Mutating a minibinder against a Bradyrhizobium ribonuclease regulator domain

The binder covered a strand, a neighbouring helix and the adjoining loops of a Bradyrhizobium protein containing a regulator of ribonuclease activity B domain. All structures here were computed, and outcomes reflect predictions rather than measured affinities.

Target sequence: MCEKRHRSPSSDWPRNSDGDVLRSMAKRGFDFSLPHEIDFNIDFQAWPPPAEAIQLLRSKCQDVKIYDEGQYVQLRINAHVTYEFVIRTQADFSEQMKAFGGVCESWGVFYMPFKPEA

Starting binder: MIYSLEIIESEDGRLALILVFEDEDDKEPVIYSLSSRSAKRILDELKQKSPPLYEFLKENGYDIEIEIEELE

Computed backbone of the complex, before any changes:
Amino acid sequence: MCEKRHRSPSSDWPRNSDGDVLRSMAKRGFDFSLPHEIDFNIDFQAWPPPAEAIQLLRSKCQDVKIYDEGQYVQLRINAHVTYEFVIRTQADFSEQMKAFGGVCESWGVFYMPFKPEA
Amino acid sequence: MIYSLEIIESEDGRLALILVFEDEDDKEPVIYSLSSRSAKRILDELKQKSPPLYEFLKENGYDIEIEIEELE
Repeated sequence: MCEKRHRSPSSDWPRNSDGDVLRSMAKRGFDFSLPHEIDFNIDFQAWPPPAEAIQLLRSKCQDVKIYDEGQYVQLRINAHVTYEFVIRTQADFSEQMKAFGGVCESWGVFYMPFKPEA
Repeated sequence: MIYSLEIIESEDGRLALILVFEDEDDKEPVIYSLSSRSAKRILDELKQKSPPLYEFLKENGYDIEIEIEELE
């Protein structure tokens, strides 16, 4: 038994929010062959998160930022942008943060091929 | 100077945000891309990364395909 469109890794991403973002990036010429800075955001049920949660995150990621105003923690990871990577990474950090009331349900790429020069 | 913001509610109930700068008659757009289950998170990220753009887009909702009512 063969799955059809959902099995293509790059041109047939699922029709969910992650796939829609990736599809739009592809249409606009995003270069998937290069690594990029990918932000993963973790929300917590209670603020601030426990120190143990932050220590665990910093053992896994060198770039961990705490945004008090927005009440979230952001992990910045340099990697190739793929559907499998963003899905797995969100799931992995959600599982790791579960005991601390944390969940990773947001990611983004801020691609700046040049700075605006008005 | 014109910014383009596209927010799509996907089949999984999450929001897909694509932010593209097409200003300055420039052929190379700047792309900001987010995916989130939380409309508040998407809005916070936009506000955090580019406060002037966030305010501009709110004031010019007509020029933007945004479903703001789904964002907190």

The binder's third strand paired with the target's backbone at W107, V109 and Y111. Its first two strands faced the target's stretch from R15 to R28, and its helix lay near target N41, D43 and Y72. Each variant was made from the best design so far, the parent, and compared with it.

1. Binder L34 and S36 grazed the target around W107 and S106, while E22 made no lasting contact. E22->Q/L34->H/S36->R was predicted to diminish binding, and no reliable pose emerged. Larger polar side chains may have disturbed the pairing strand, but no single mutation could be blamed.

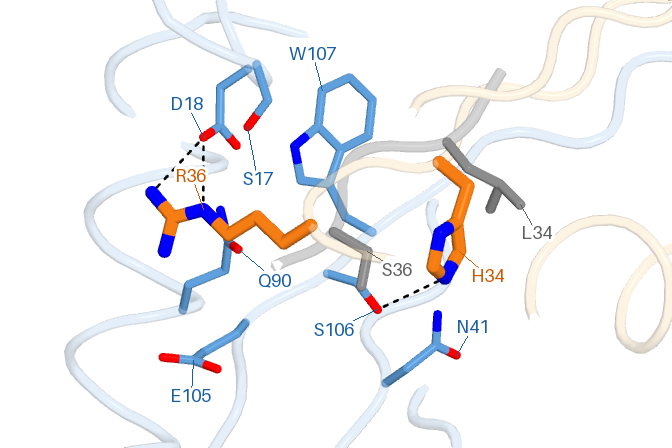
L34->H/S36->R near target E105, S106 and W107, with old side chains gray, new ones orange and target residues blue. Dashes in these pictures mark polar contacts in a single prediction; only those that persist from model to model count as bonds in the text.

2. R14->T/S35->K replaced two hydrogen-bonding residues: R14 reached target S17, Q90 and E105 and formed a salt bridge with D18, while S35 bonded to S17 and D18. The pair was predicted to be tolerated, without gain, and the parent stayed. K35 took over the links to D18 and Q90, perhaps compensating for the lost arginine.

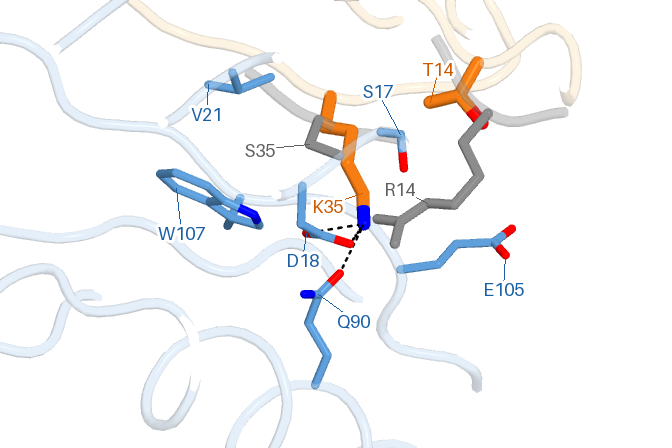
R14->T/S35->K with target S17, D18 and Q90.

3. In E28->D/Y32->K/S35->A, the original residues lay against target F114, F110 and D18, respectively. Predicted binding was about unchanged, and the variant was set aside. K32 now paired with target G108 and A35 only brushed S106, suggesting that the strand had slipped into another register.

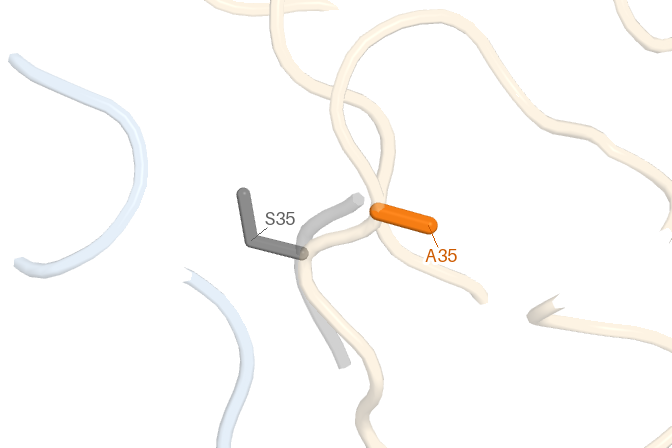
S35->A, with the old binder laid onto the new pose and no target residue close enough to draw.

4. Binder Y32 rested on target F110, S33 touched M25, and D44 skimmed G70. Y32->Q/S33->F/D44->Q was predicted to boost binding greatly and became the parent. F33 kept the backbone pairing with target V109 and packed against V21, S24, M25, R28 and Y111; Q32 stayed on F110, and Q44 settled against G70. The ring's filling of a largely nonpolar space between helix and strand was the likeliest explanation, although it was never tested alone.

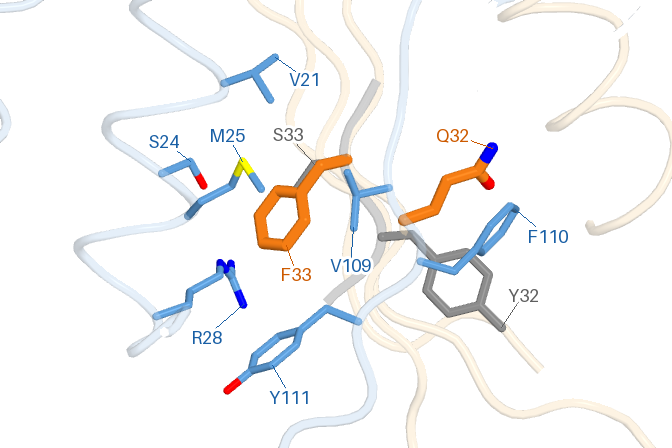
Y32->Q/S33->F with target V21, M25, F110 and Y111.

5. L34->I/S36->P altered two residues that lightly touched the target around S106. The variant was predicted to be severely damaging. P36 met target S17, while binder S35 lost its hydrogen bond there. Proline lacks a backbone NH and restricts the chain, so it may have distorted the strand's end.

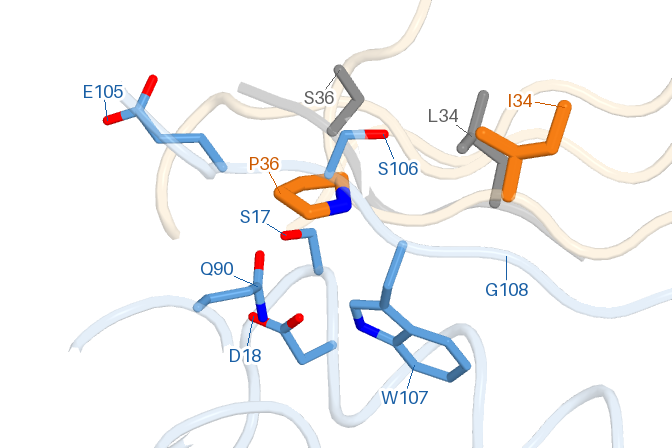
L34->I/S36->P with target S17, S106 and W107.

6. On the second strand, L15 brushed target S17 and A16 packed against it. L15->K/A16->V was predicted to diminish binding. V16 reached target V21, but binder S35 lost its side-chain contacts with D18 and W107, as though the added bulk had displaced it.

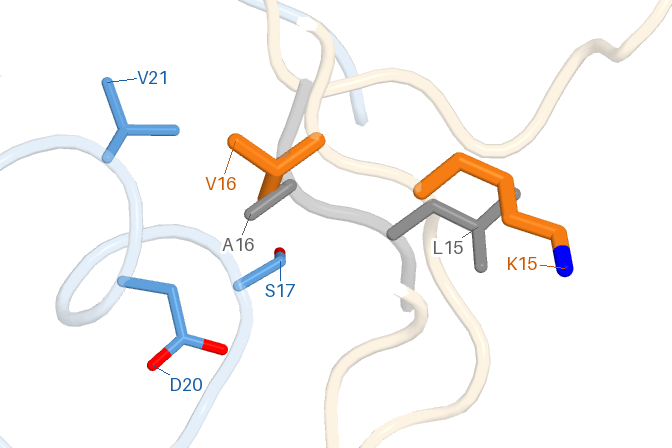
L15->K/A16->V with target S17, D20 and V21.

7. R14->H/D26->T exchanged the arginine bonded to target S17, D18, Q90 and E105, along with an aspartate grazing M112. Both were carried forward, as the pair was predicted to be advantageous. H14 only skimmed S17, T26 made no lasting contact, and binder E11 regained a salt bridge with target R15. The contacts did not readily explain the gain, but the arginine's network was evidently dispensable.

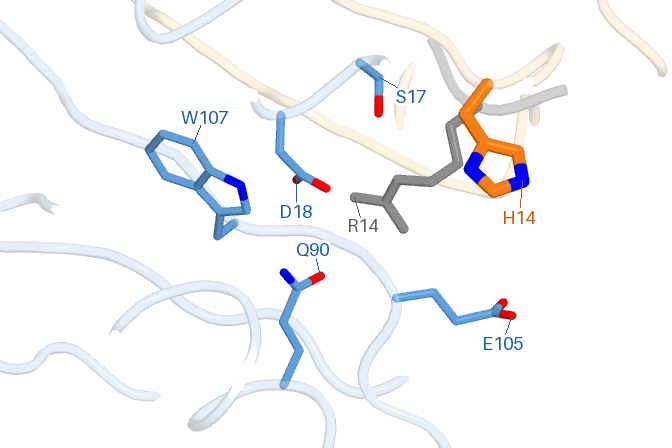
R14->H with target S17, D18, Q90 and E105.

8. Binder S10 hydrogen-bonded to target S17 and D20, while E45 hardly reached Y72. S10->R/E45->P was predicted to boost binding, giving a new parent. R10 lay along target R15 and N16 and formed a salt bridge with D20, despite the nearby positive R23; P45 made no steady contact. Binder I8 also settled on D20, and S36 bonded to the E105 backbone. The new charge pair plausibly helped, though its share was not isolated.

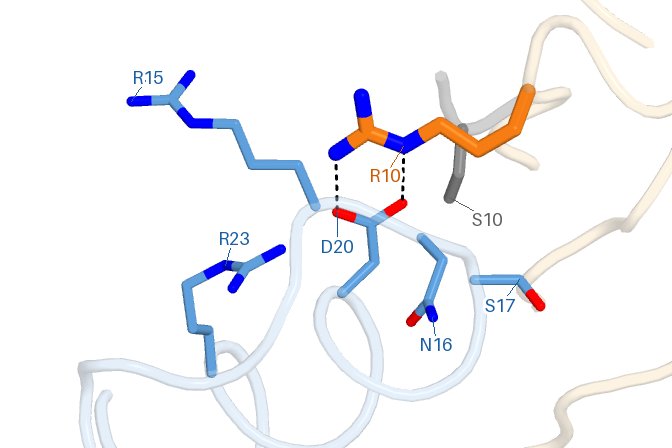
S10->R with target R15, N16, D20 and R23.

9. E11->P/P29->E changed a loop residue by then clear of the target and a proline resting on target F114. The variant was predicted to diminish binding sharply. E29 only grazed that region, and binder S36 lost its hold on E105 and S106. Proline may have strained the turn beside R10, or compounded the weaker packing.

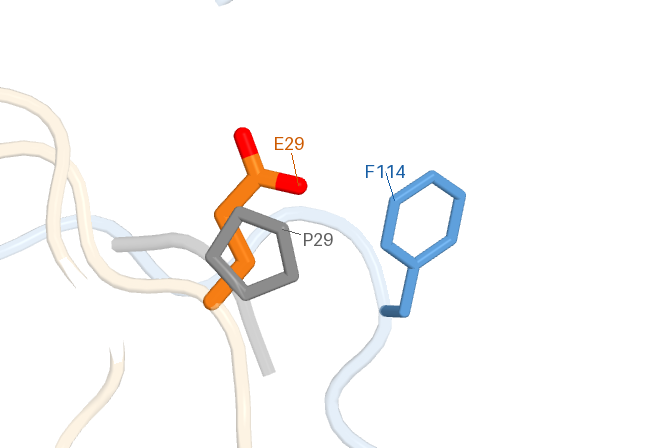
P29->E with target F114.

10. Binder L34 lightly touched target V21, N41 and S106 to G108, whereas Q48 had no lasting partner. L34->S/Q48->N was predicted to be damaging. N48 gained contacts with target Y67 and Y72, but binder S36 lost its bond to E105. Leucine may have supported the strand in a way serine could not.

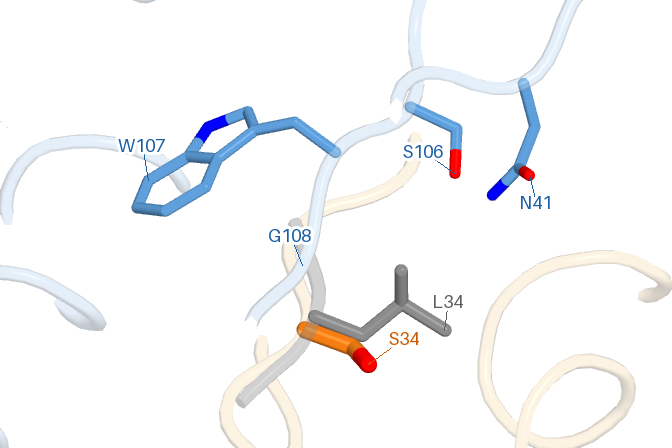
L34->S with target N41, S106, W107 and G108.

11. P29->E/S35->K/K49->N replaced the proline on target F114, the serine bonded to S17 and D18, and a lysine without steady contact. It was predicted to be highly damaging. No dependable pose remained to show why, although both ends of the pairing strand had been altered.

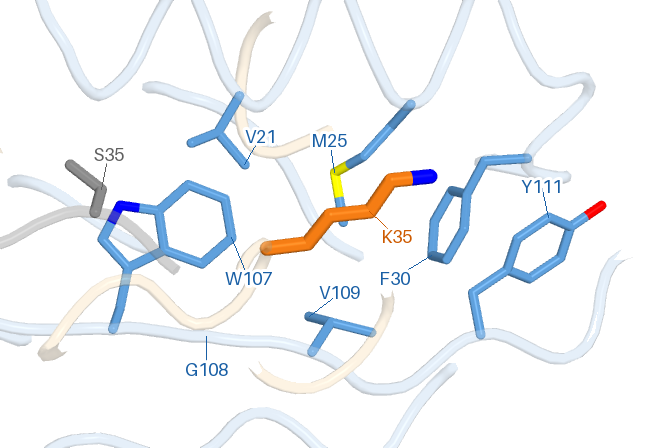
S35->K, with the variant laid onto the earlier pose, near target V21, M25 and W107.

12. Binder S4 stood clear of the target, while S35 nestled against D18 and W107. S4->I/S35->K was predicted to diminish binding substantially. K35 formed a salt bridge with target D18, but binder F33 lost V21 and S36 lost its bond to E105. The lysine may have pushed its neighbours out of place, a cost not apparent in variant 2, whose parent lacked those contacts.

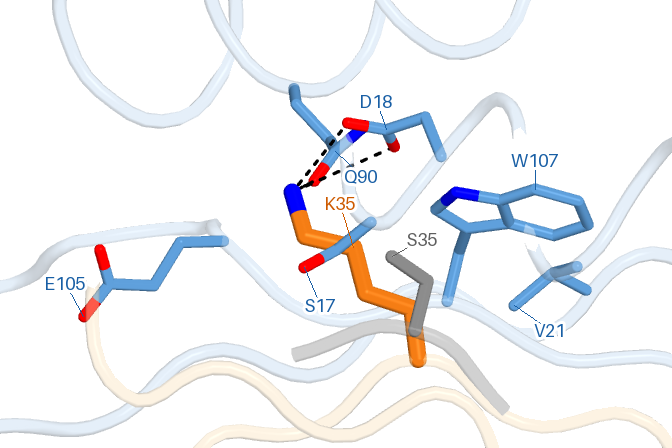
S35->K with target S17, D18, Q90 and W107.

13. K27->G/P29->E changed a lysine with no stable contact and the proline on target F114. The variant was predicted to be tolerated but no better, so the parent stood. E29 still packed on F114, suggesting that this contact did not strictly require proline.

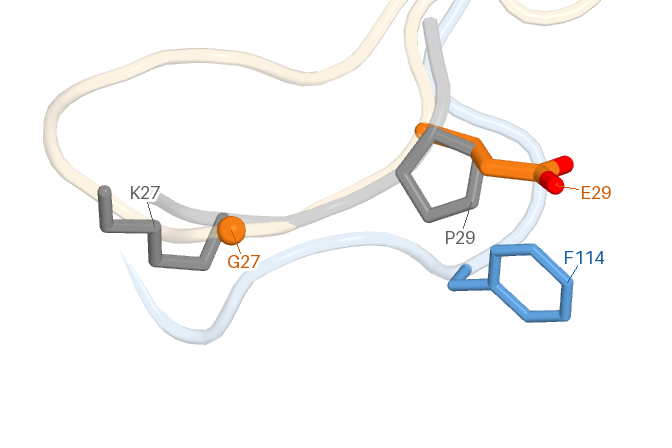
K27->G/P29->E with target F114.

14. The serine bonded to target S17 and D18 and a glutamine away from the interface were replaced in S35->K/Q48->N. A large loss of binding was predicted, with no trustworthy pose. Crowding by lysine was plausible, but Q48->N had also been part of the damaging variant 10.

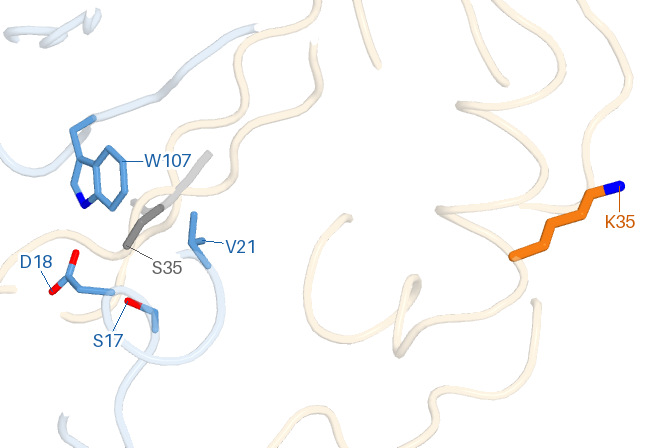
S35->K, with the variant laid onto the earlier pose, near target S17, D18 and W107.

15. In the parent, P29 lay on target F114 and K49 had no steady partner. P29->E/K49->N was predicted to diminish binding. E29 kept F114, but binder S36 lost its bond to E105 and Q44 left Y72. Since variant 13 had tolerated E29, suspicion fell on N49 or the combination.

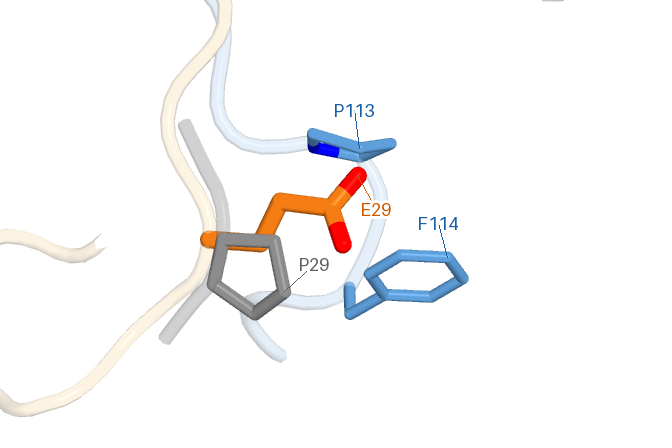
P29->E with target P113 and F114.

16. L15->K/R41->H removed a leucine brushing target S17 and an arginine that formed a salt bridge with D43, bonded to G70 and packed on Y72 and S106. The variant was predicted to be damaging. H41 hydrogen-bonded to D43 and S106, but the salt bridge was gone. That loss may have mattered, although L15->K had also accompanied the decline in variant 6.

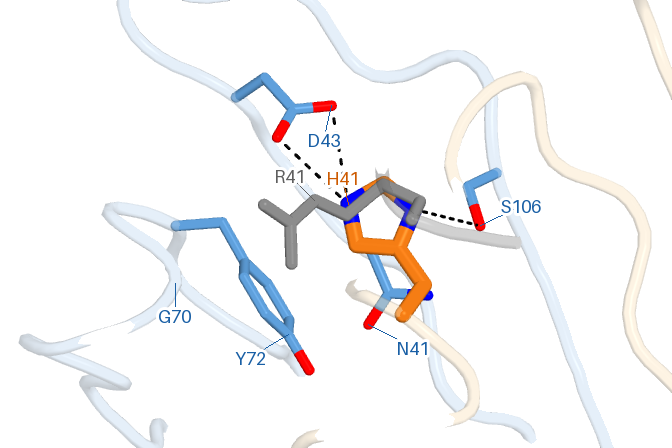
R41->H with target D43, G70, Y72 and S106.

17. Binder I8 packed on target D20, and S36 bonded to the E105 backbone beside S106. I8->H/S36->H was predicted to diminish binding markedly. H8 lost D20, H36 kept only its packing on S106, and binder R41 and Q44 left Y72. The larger ring at 36 may have dislodged the binder's helix.

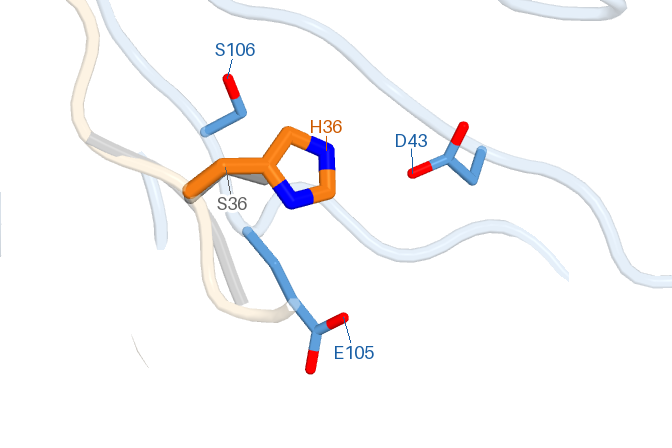
S36->H with target D43, E105 and S106.

18. H14->T/S35->K/Q48->N replaced a histidine skimming target S17, the serine bonded to S17 and D18, and a glutamine without lasting contact. It was predicted to be strongly damaging and gave no reliable pose. Threonine at 14, which had accompanied K35 in the tolerated variant 2, did not rescue the mutations of variant 14.

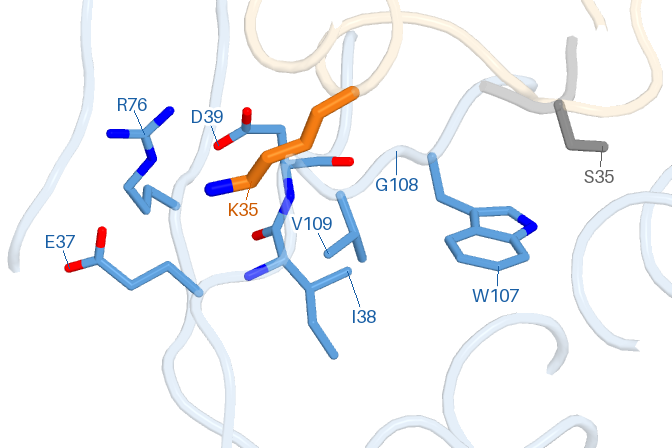
S35->K, with the variant laid onto the earlier pose, near target D39, W107 and V109.

The best design was variant 8, carrying S10->R/R14->H/D26->T/Y32->Q/S33->F/D44->Q/E45->P. It was predicted to bind far better than the start, with a confidently modelled interface.

Final binder: MIYSLEIIEREDGHLALILVFEDEDTKEPVIQFLSSRSAKRILQPLKQKSPPLYEFLKENGYDIEIEIEELE

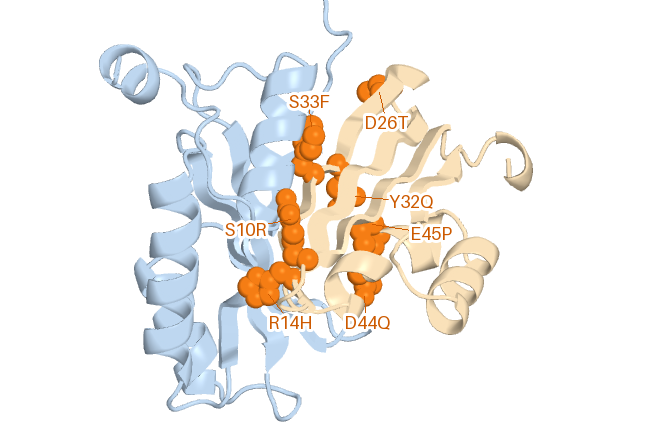
The final complex, with the target pale blue, the binder pale orange and side chains that differ from the start as orange spheres.

The predictions favored a binder strand whose backbone at 31, 33, 35 and 37 paired with target Y111, V109, W107 and E105. They favored a large aromatic residue at binder 33, among target V21, M25 and Y111, and small polar residues at 35 and 36, bonding to S17, D18 and the E105 backbone. Arginines at binder 10 and 41 suited target D20 and D43, while position 14 needed no salt bridge.

The changes to avoid were bulk or proline at binder 36, replacement of L34, lysine at 15 and, in the improved design, lysine at 35, even though it could pair with target D18. Because mutations always came in groups, these preferences remained inferences.